Researcher: The target is a DUF3368 domain-containing protein from unclassified Diapherotrites.

Target sequence: MAKINQAVFDAGPVIHLTELNKQKCFYLFKKIFISKEVSEETKNSSKPKNFVIEILDGKHKDLTKIIAEKYELDLGEASSIALCRQNSIKLFFTDDLQARVFAKEQGIEVHGTIAILLRCFREKILSKEETIKTLKALKTDSSLFITADLIEFAVKEVKKF

Starting nanobody, numbered sequentially along the chain: EVQLVESGGGLVQPGGSLRLSCAASGYTSRIRVMGWYRQAPGKGREFVAAILTDGDADYADSVKGRFTISRDNSKNTVYLQMNSLRAEDTAVYYCAARRRSWGPYEYWGQGTQVTVSS

Modeller: Every structure and outcome here is a computed prediction, with no measurements behind it.

Researcher: Does the nanobody bind more tightly with R32F, in CDR1?

Modeller: No, predicted binding is weaker. R32 forms a salt bridge with target D96 and hydrogen bonds to Q98 and the backbone of E72. Phenylalanine can supply none of these, which probably explains why the mutant has no reliable docking position.

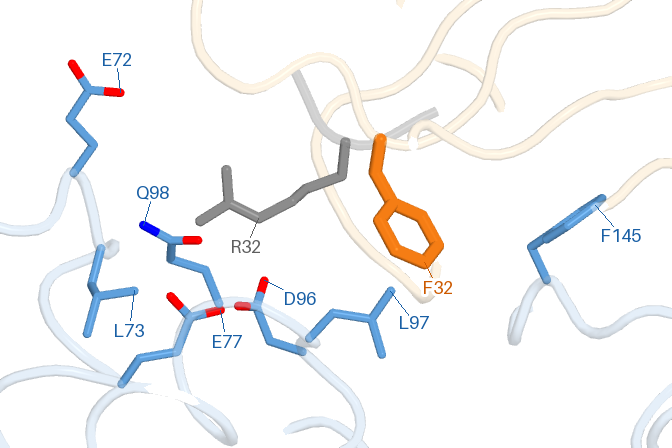
R32F near target E72, D96 and Q98, with the old side chain gray, the new one orange and target residues blue. Each close-up shows one of several predicted models, with close polar atoms joined by dashes; a bond that most other predictions lack is treated as absent in the text.

Researcher: Suppose R30G in CDR1 and W102Y in CDR3 are both present. Is it a poorer binder?

Modeller: Yes, it is predicted to be poorer. R30 lies against target E72 and bonds to the L73 backbone, while W102 rests on target G12, H16 and S143. Glycine removes a side chain and tyrosine shrinks a ring system, so either could cost packing. The mutant's placement is too uncertain to tell.

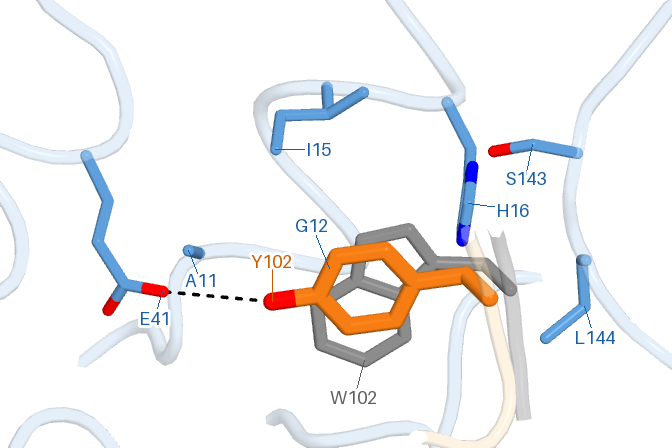
W102Y beside target G12, H16 and S143.

Researcher: Are D54E in CDR2, W102Y and G103A together harmful or helpful to the complex?

Modeller: Harmful, by prediction, and the complex is poorly defined. D54 touches target L97, and G103 makes backbone hydrogen bonds with target S143, which an added methyl group might disturb. W102Y appears in both this mutant and the previous one, but its own effect is not isolated.

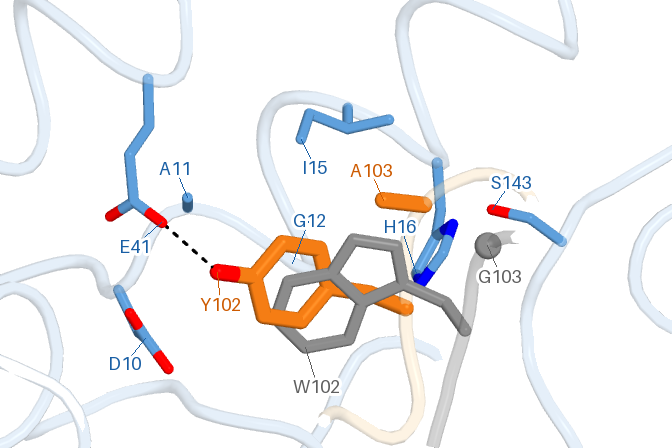
W102Y and G103A with target G12, H16 and S143.

Researcher: Is binding worse or better with S101T, in CDR3?

Modeller: Better in the prediction, so this becomes the baseline. Threonine keeps both of serine's hydrogen bonds, to the backbones of target D95 and F145, while the binder's G103 loses its backbone-to-backbone bond with S143. The contacts don't explain the gain, though a branched side chain may steady the loop.

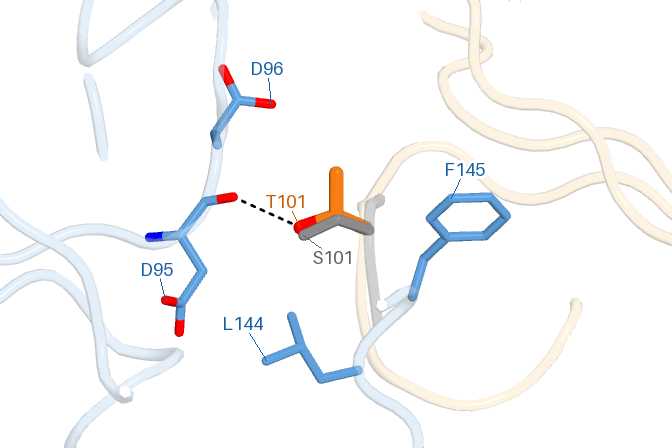
S101T among target D95, D96, L144 and F145.

Researcher: Does a mutant with R30K and R32K bind more tightly than that baseline?

Modeller: No, modelled binding is far weaker, with no dependable pose. R30 contacts target E72, L73 and D74, and R32 reaches E72, D96 and Q98. Lysine keeps the charge, so this acidic patch seems to need arginine's flat, multiply hydrogen-bonding tip at one or both positions.

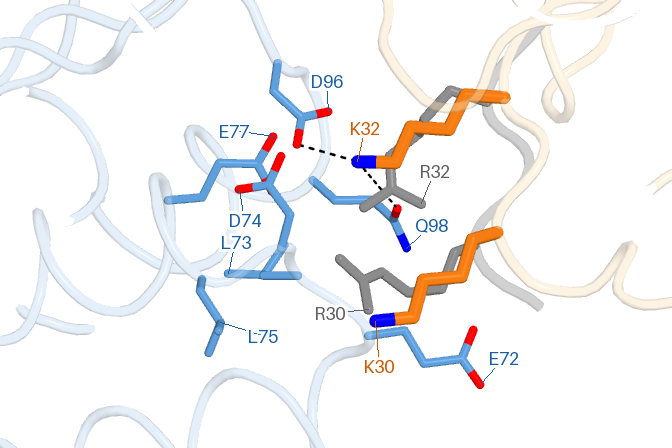
R30K and R32K facing target E72, D74, D96 and Q98.

Researcher: Suppose we have S29N in CDR1, L52N in CDR2 and W102R. Does the binder become poorer?

Modeller: No, it is predicted to be far better, and all three edits enter the baseline. R102 still lies on target G12 and H16. It gives up tryptophan's contacts with A11, I15 and L144 but gains a salt bridge to E41. N29 packs against target E72 as serine did, N52 keeps target F145 but leaves L97, and T101 loses its bond to target D95. The new charge pair is a plausible cause, although the edits arrive together.

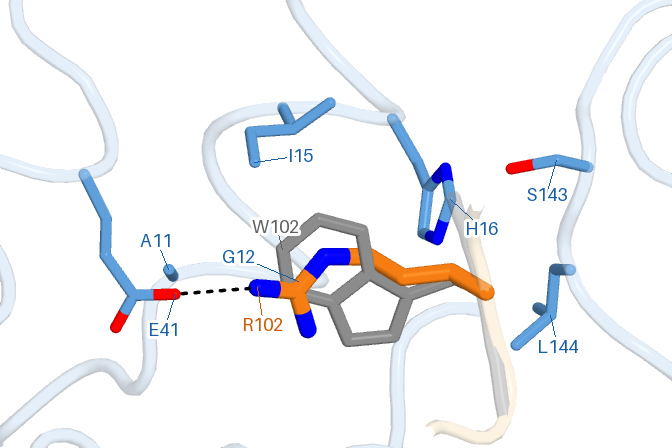
W102R with target G12, H16 and E41.

Researcher: Is the combination of I51T, R102N and G103P harmful or helpful?

Modeller: Very harmful, according to the prediction, which cannot place the binder with confidence. I51 in CDR2 only grazes target F145. Asparagine at 102 is short and neutral, so it cannot keep the salt bridge with target E41. Proline at 103 restricts the backbone and has no amide hydrogen, possibly upsetting the bond to target S143.

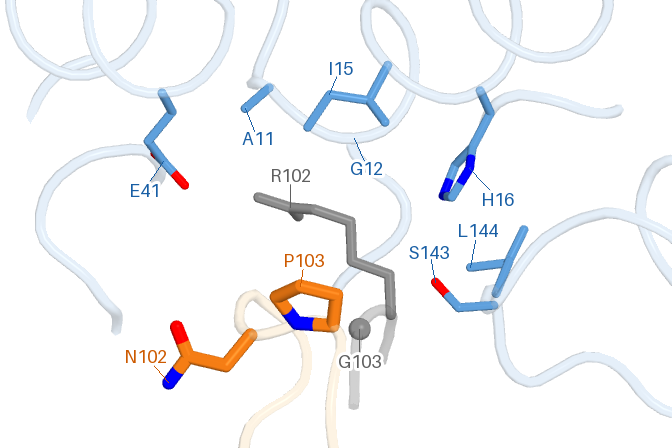
R102N and G103P, overlaid on the earlier design's pose, near target H16, E41 and S143.

Researcher: Is binding worse or better with R32K and, in CDR2, D58Y?

Modeller: Much worse, as computed, and the docking is unreliable. D58 pairs with target K139 and sits against F145 and T147, and tyrosine replaces its charge with a bulky ring. Lysine at 32 may also fail to bridge target E72 and D96 as arginine does. Either edit could be responsible.

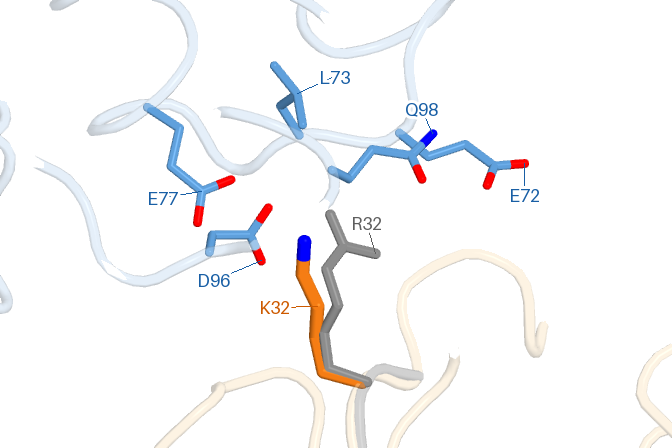
R32K, superimposed on the earlier design's pose, with target E72, D96 and Q98.

Researcher: Does the A50V mutant, edited in CDR2, bind more tightly?

Modeller: No, it is expected to bind far more weakly. A50 sits directly against the ring of target F145, which binder V33, N52 and D58 also touch. Valine adds just two methyl groups, yet no convincing complex emerges. The likely reason is that F145 leaves no room for them.

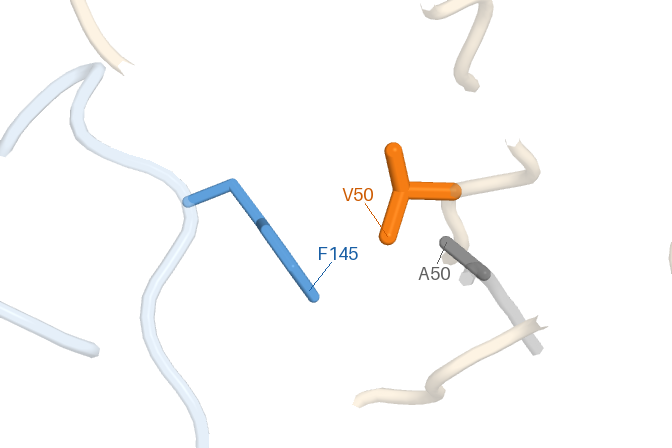
A50V next to target F145.

Researcher: Suppose D58M and R102E are present. Is this a poorer binder?

Modeller: Yes, far poorer in the prediction, with its position unresolved. Both edits remove a salt bridge. Methionine has no charge to offer target K139, and glutamate at 102 puts a negative charge where arginine paired with target E41. Repulsion there may add to the loss.

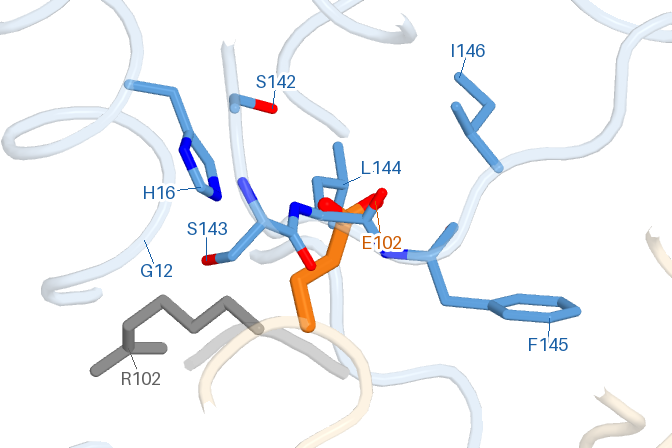
R102E with target G12, H16 and S143.

Researcher: Is A57V, in CDR2, harmful or helpful?

Modeller: It is predicted to be harmful. Alanine just brushes target T147, and valine brushes both T147 and F145 without packing well on either. Elsewhere, the binder's N29 gains a hydrogen bond to target E72, and R32 loses its packing against D96. These small shifts don't clearly account for the decline.

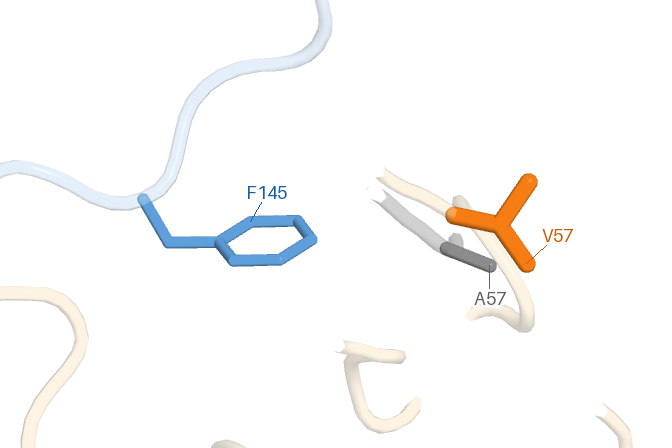
A57V near target F145.

Researcher: Is binding worse or better with I51F and D54G?

Modeller: Predicted binding is better, and both edits join the baseline. F51 is as marginal to target F145 as isoleucine was, and G54 retains only a faint contact with target L97. Binder N29 gains a hydrogen bond to target E72, while R30 comes away from D74. That N29 bond also appears with A57V, so it is no sufficient explanation. Removing a charge beside a leucine, or reshaping CDR2, may help.

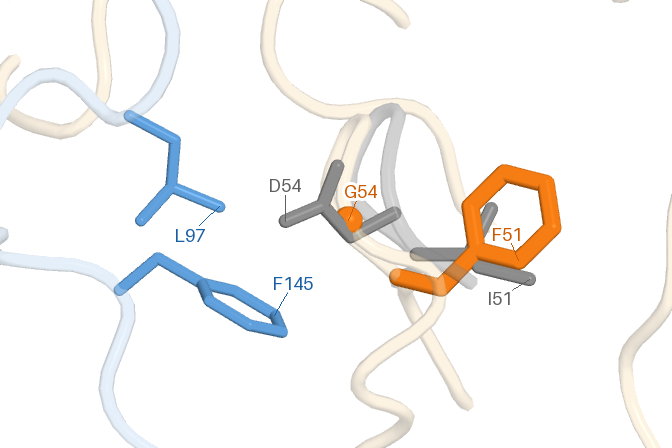
I51F and D54G with target L97 and F145.

Researcher: Does the binder hold more tightly with N29Y, R30K and R102K?

Modeller: No, the computed binding is far weaker, and no pose is trustworthy. N29 and R30 now both hydrogen-bond to target E72, and R102 lies along target G12, I15 and H16 while pairing with E41. Tyrosine may be too large at 29, and the lysines may miss arginine's reach. Once again, preserving charge does not preserve the result.

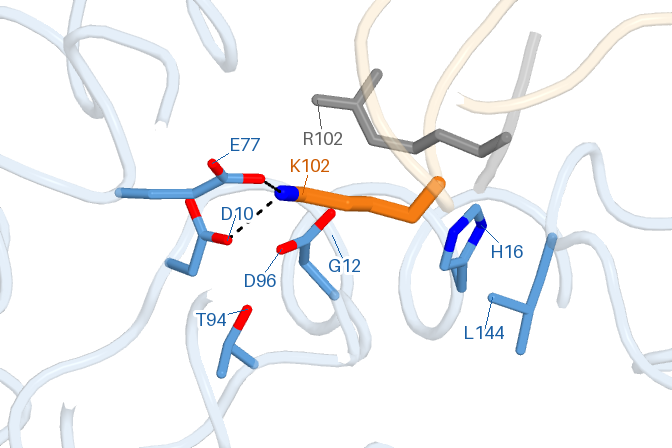
R102K with target D10, G12 and H16.

Researcher: Suppose the edits are F51I, G54N and R102W. Does that make a poorer binder?

Modeller: Yes, a poorer one by prediction. I51 still only skims target F145, and N54 regains packing on target L97. W102 covers target G12, I15, H16 and L144 but has no salt bridge to E41. Binder D58 also loses its contacts with target T147 and A148. This fits the idea that pairing with E41 is worth more than extra nonpolar contact, though the CDR2 edits could contribute.

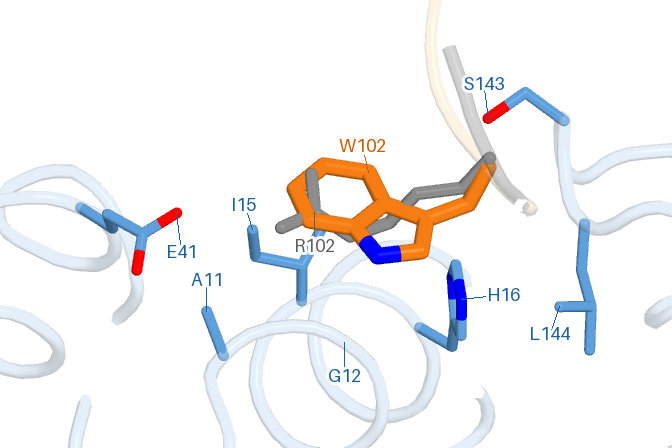
R102W among target G12, I15, H16, E41 and L144.

Researcher: Are R102Y and G103P harmful or helpful?

Modeller: Strongly harmful in the model, which finds no settled arrangement for the pair of proteins. Tyrosine cannot replace the salt bridge from R102 to target E41, and proline may distort the backbone that bonds to target S143. Both mutants containing G103P also lose R102, so the two effects can't be separated.

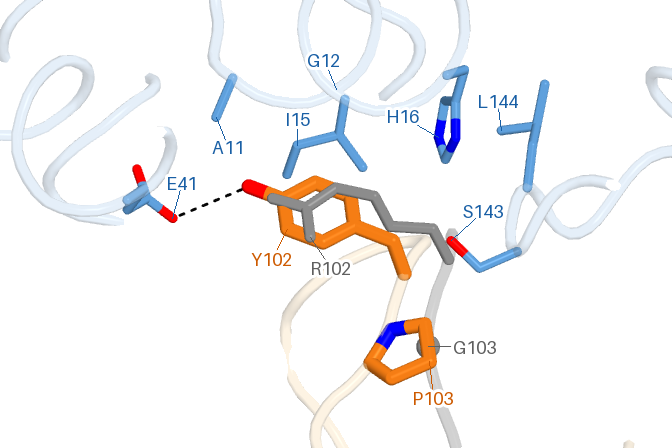
R102Y and G103P beside target H16, E41 and S143.

Researcher: Which design comes out best overall?

Modeller: The one carrying S29N, I51F, L52N, D54G, S101T and W102R. It is predicted to bind far better than the starting nanobody, with a confidently modelled interface.

Its sequence is: EVQLVESGGGLVQPGGSLRLSCAASGYTNRIRVMGWYRQAPGKGREFVAAFNTGGDADYADSVKGRFTISRDNSKNTVYLQMNSLRAEDTAVYYCAARRRTRGPYEYWGQGTQVTVSS

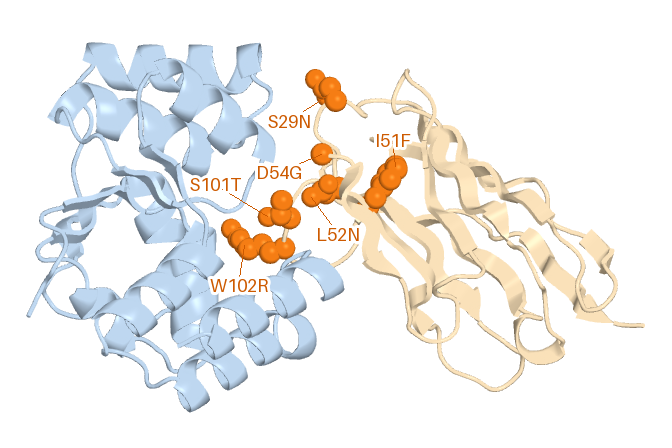
The whole final complex, with the target pale blue, the binder pale orange and side chains that differ from the start as orange spheres.

Researcher: What does this target want from a binder?

Modeller: The predictions favor arginines facing its acidic surface. Binder R30 and R32 engage target E72, with help from N29, and R32 also holds D96 and Q98. R100 pairs with target E41 and D74, and R102 pairs with E41 while lying along G12, I15 and H16. Elsewhere, binder D58 complements target K139, and framework K64 meets D149.

Target F145 is the main nonpolar anchor, surrounded by binder V33, A50, N52 and D58, and position 50 seems to need a small side chain. In CDR3, threonine is favored over serine at 101, whose backbone bonds to that of F145, while R98 and G103 bond to target S143. F51 and G54 are favored as a pair despite little direct contact.

The predictions argue against valine at 50 or 57 and phenylalanine at 32. On the less direct evidence of combined edits, they also disfavor swapping interface arginines for lysine, removing the charge at 58 or 102, and replacing glycine at 103.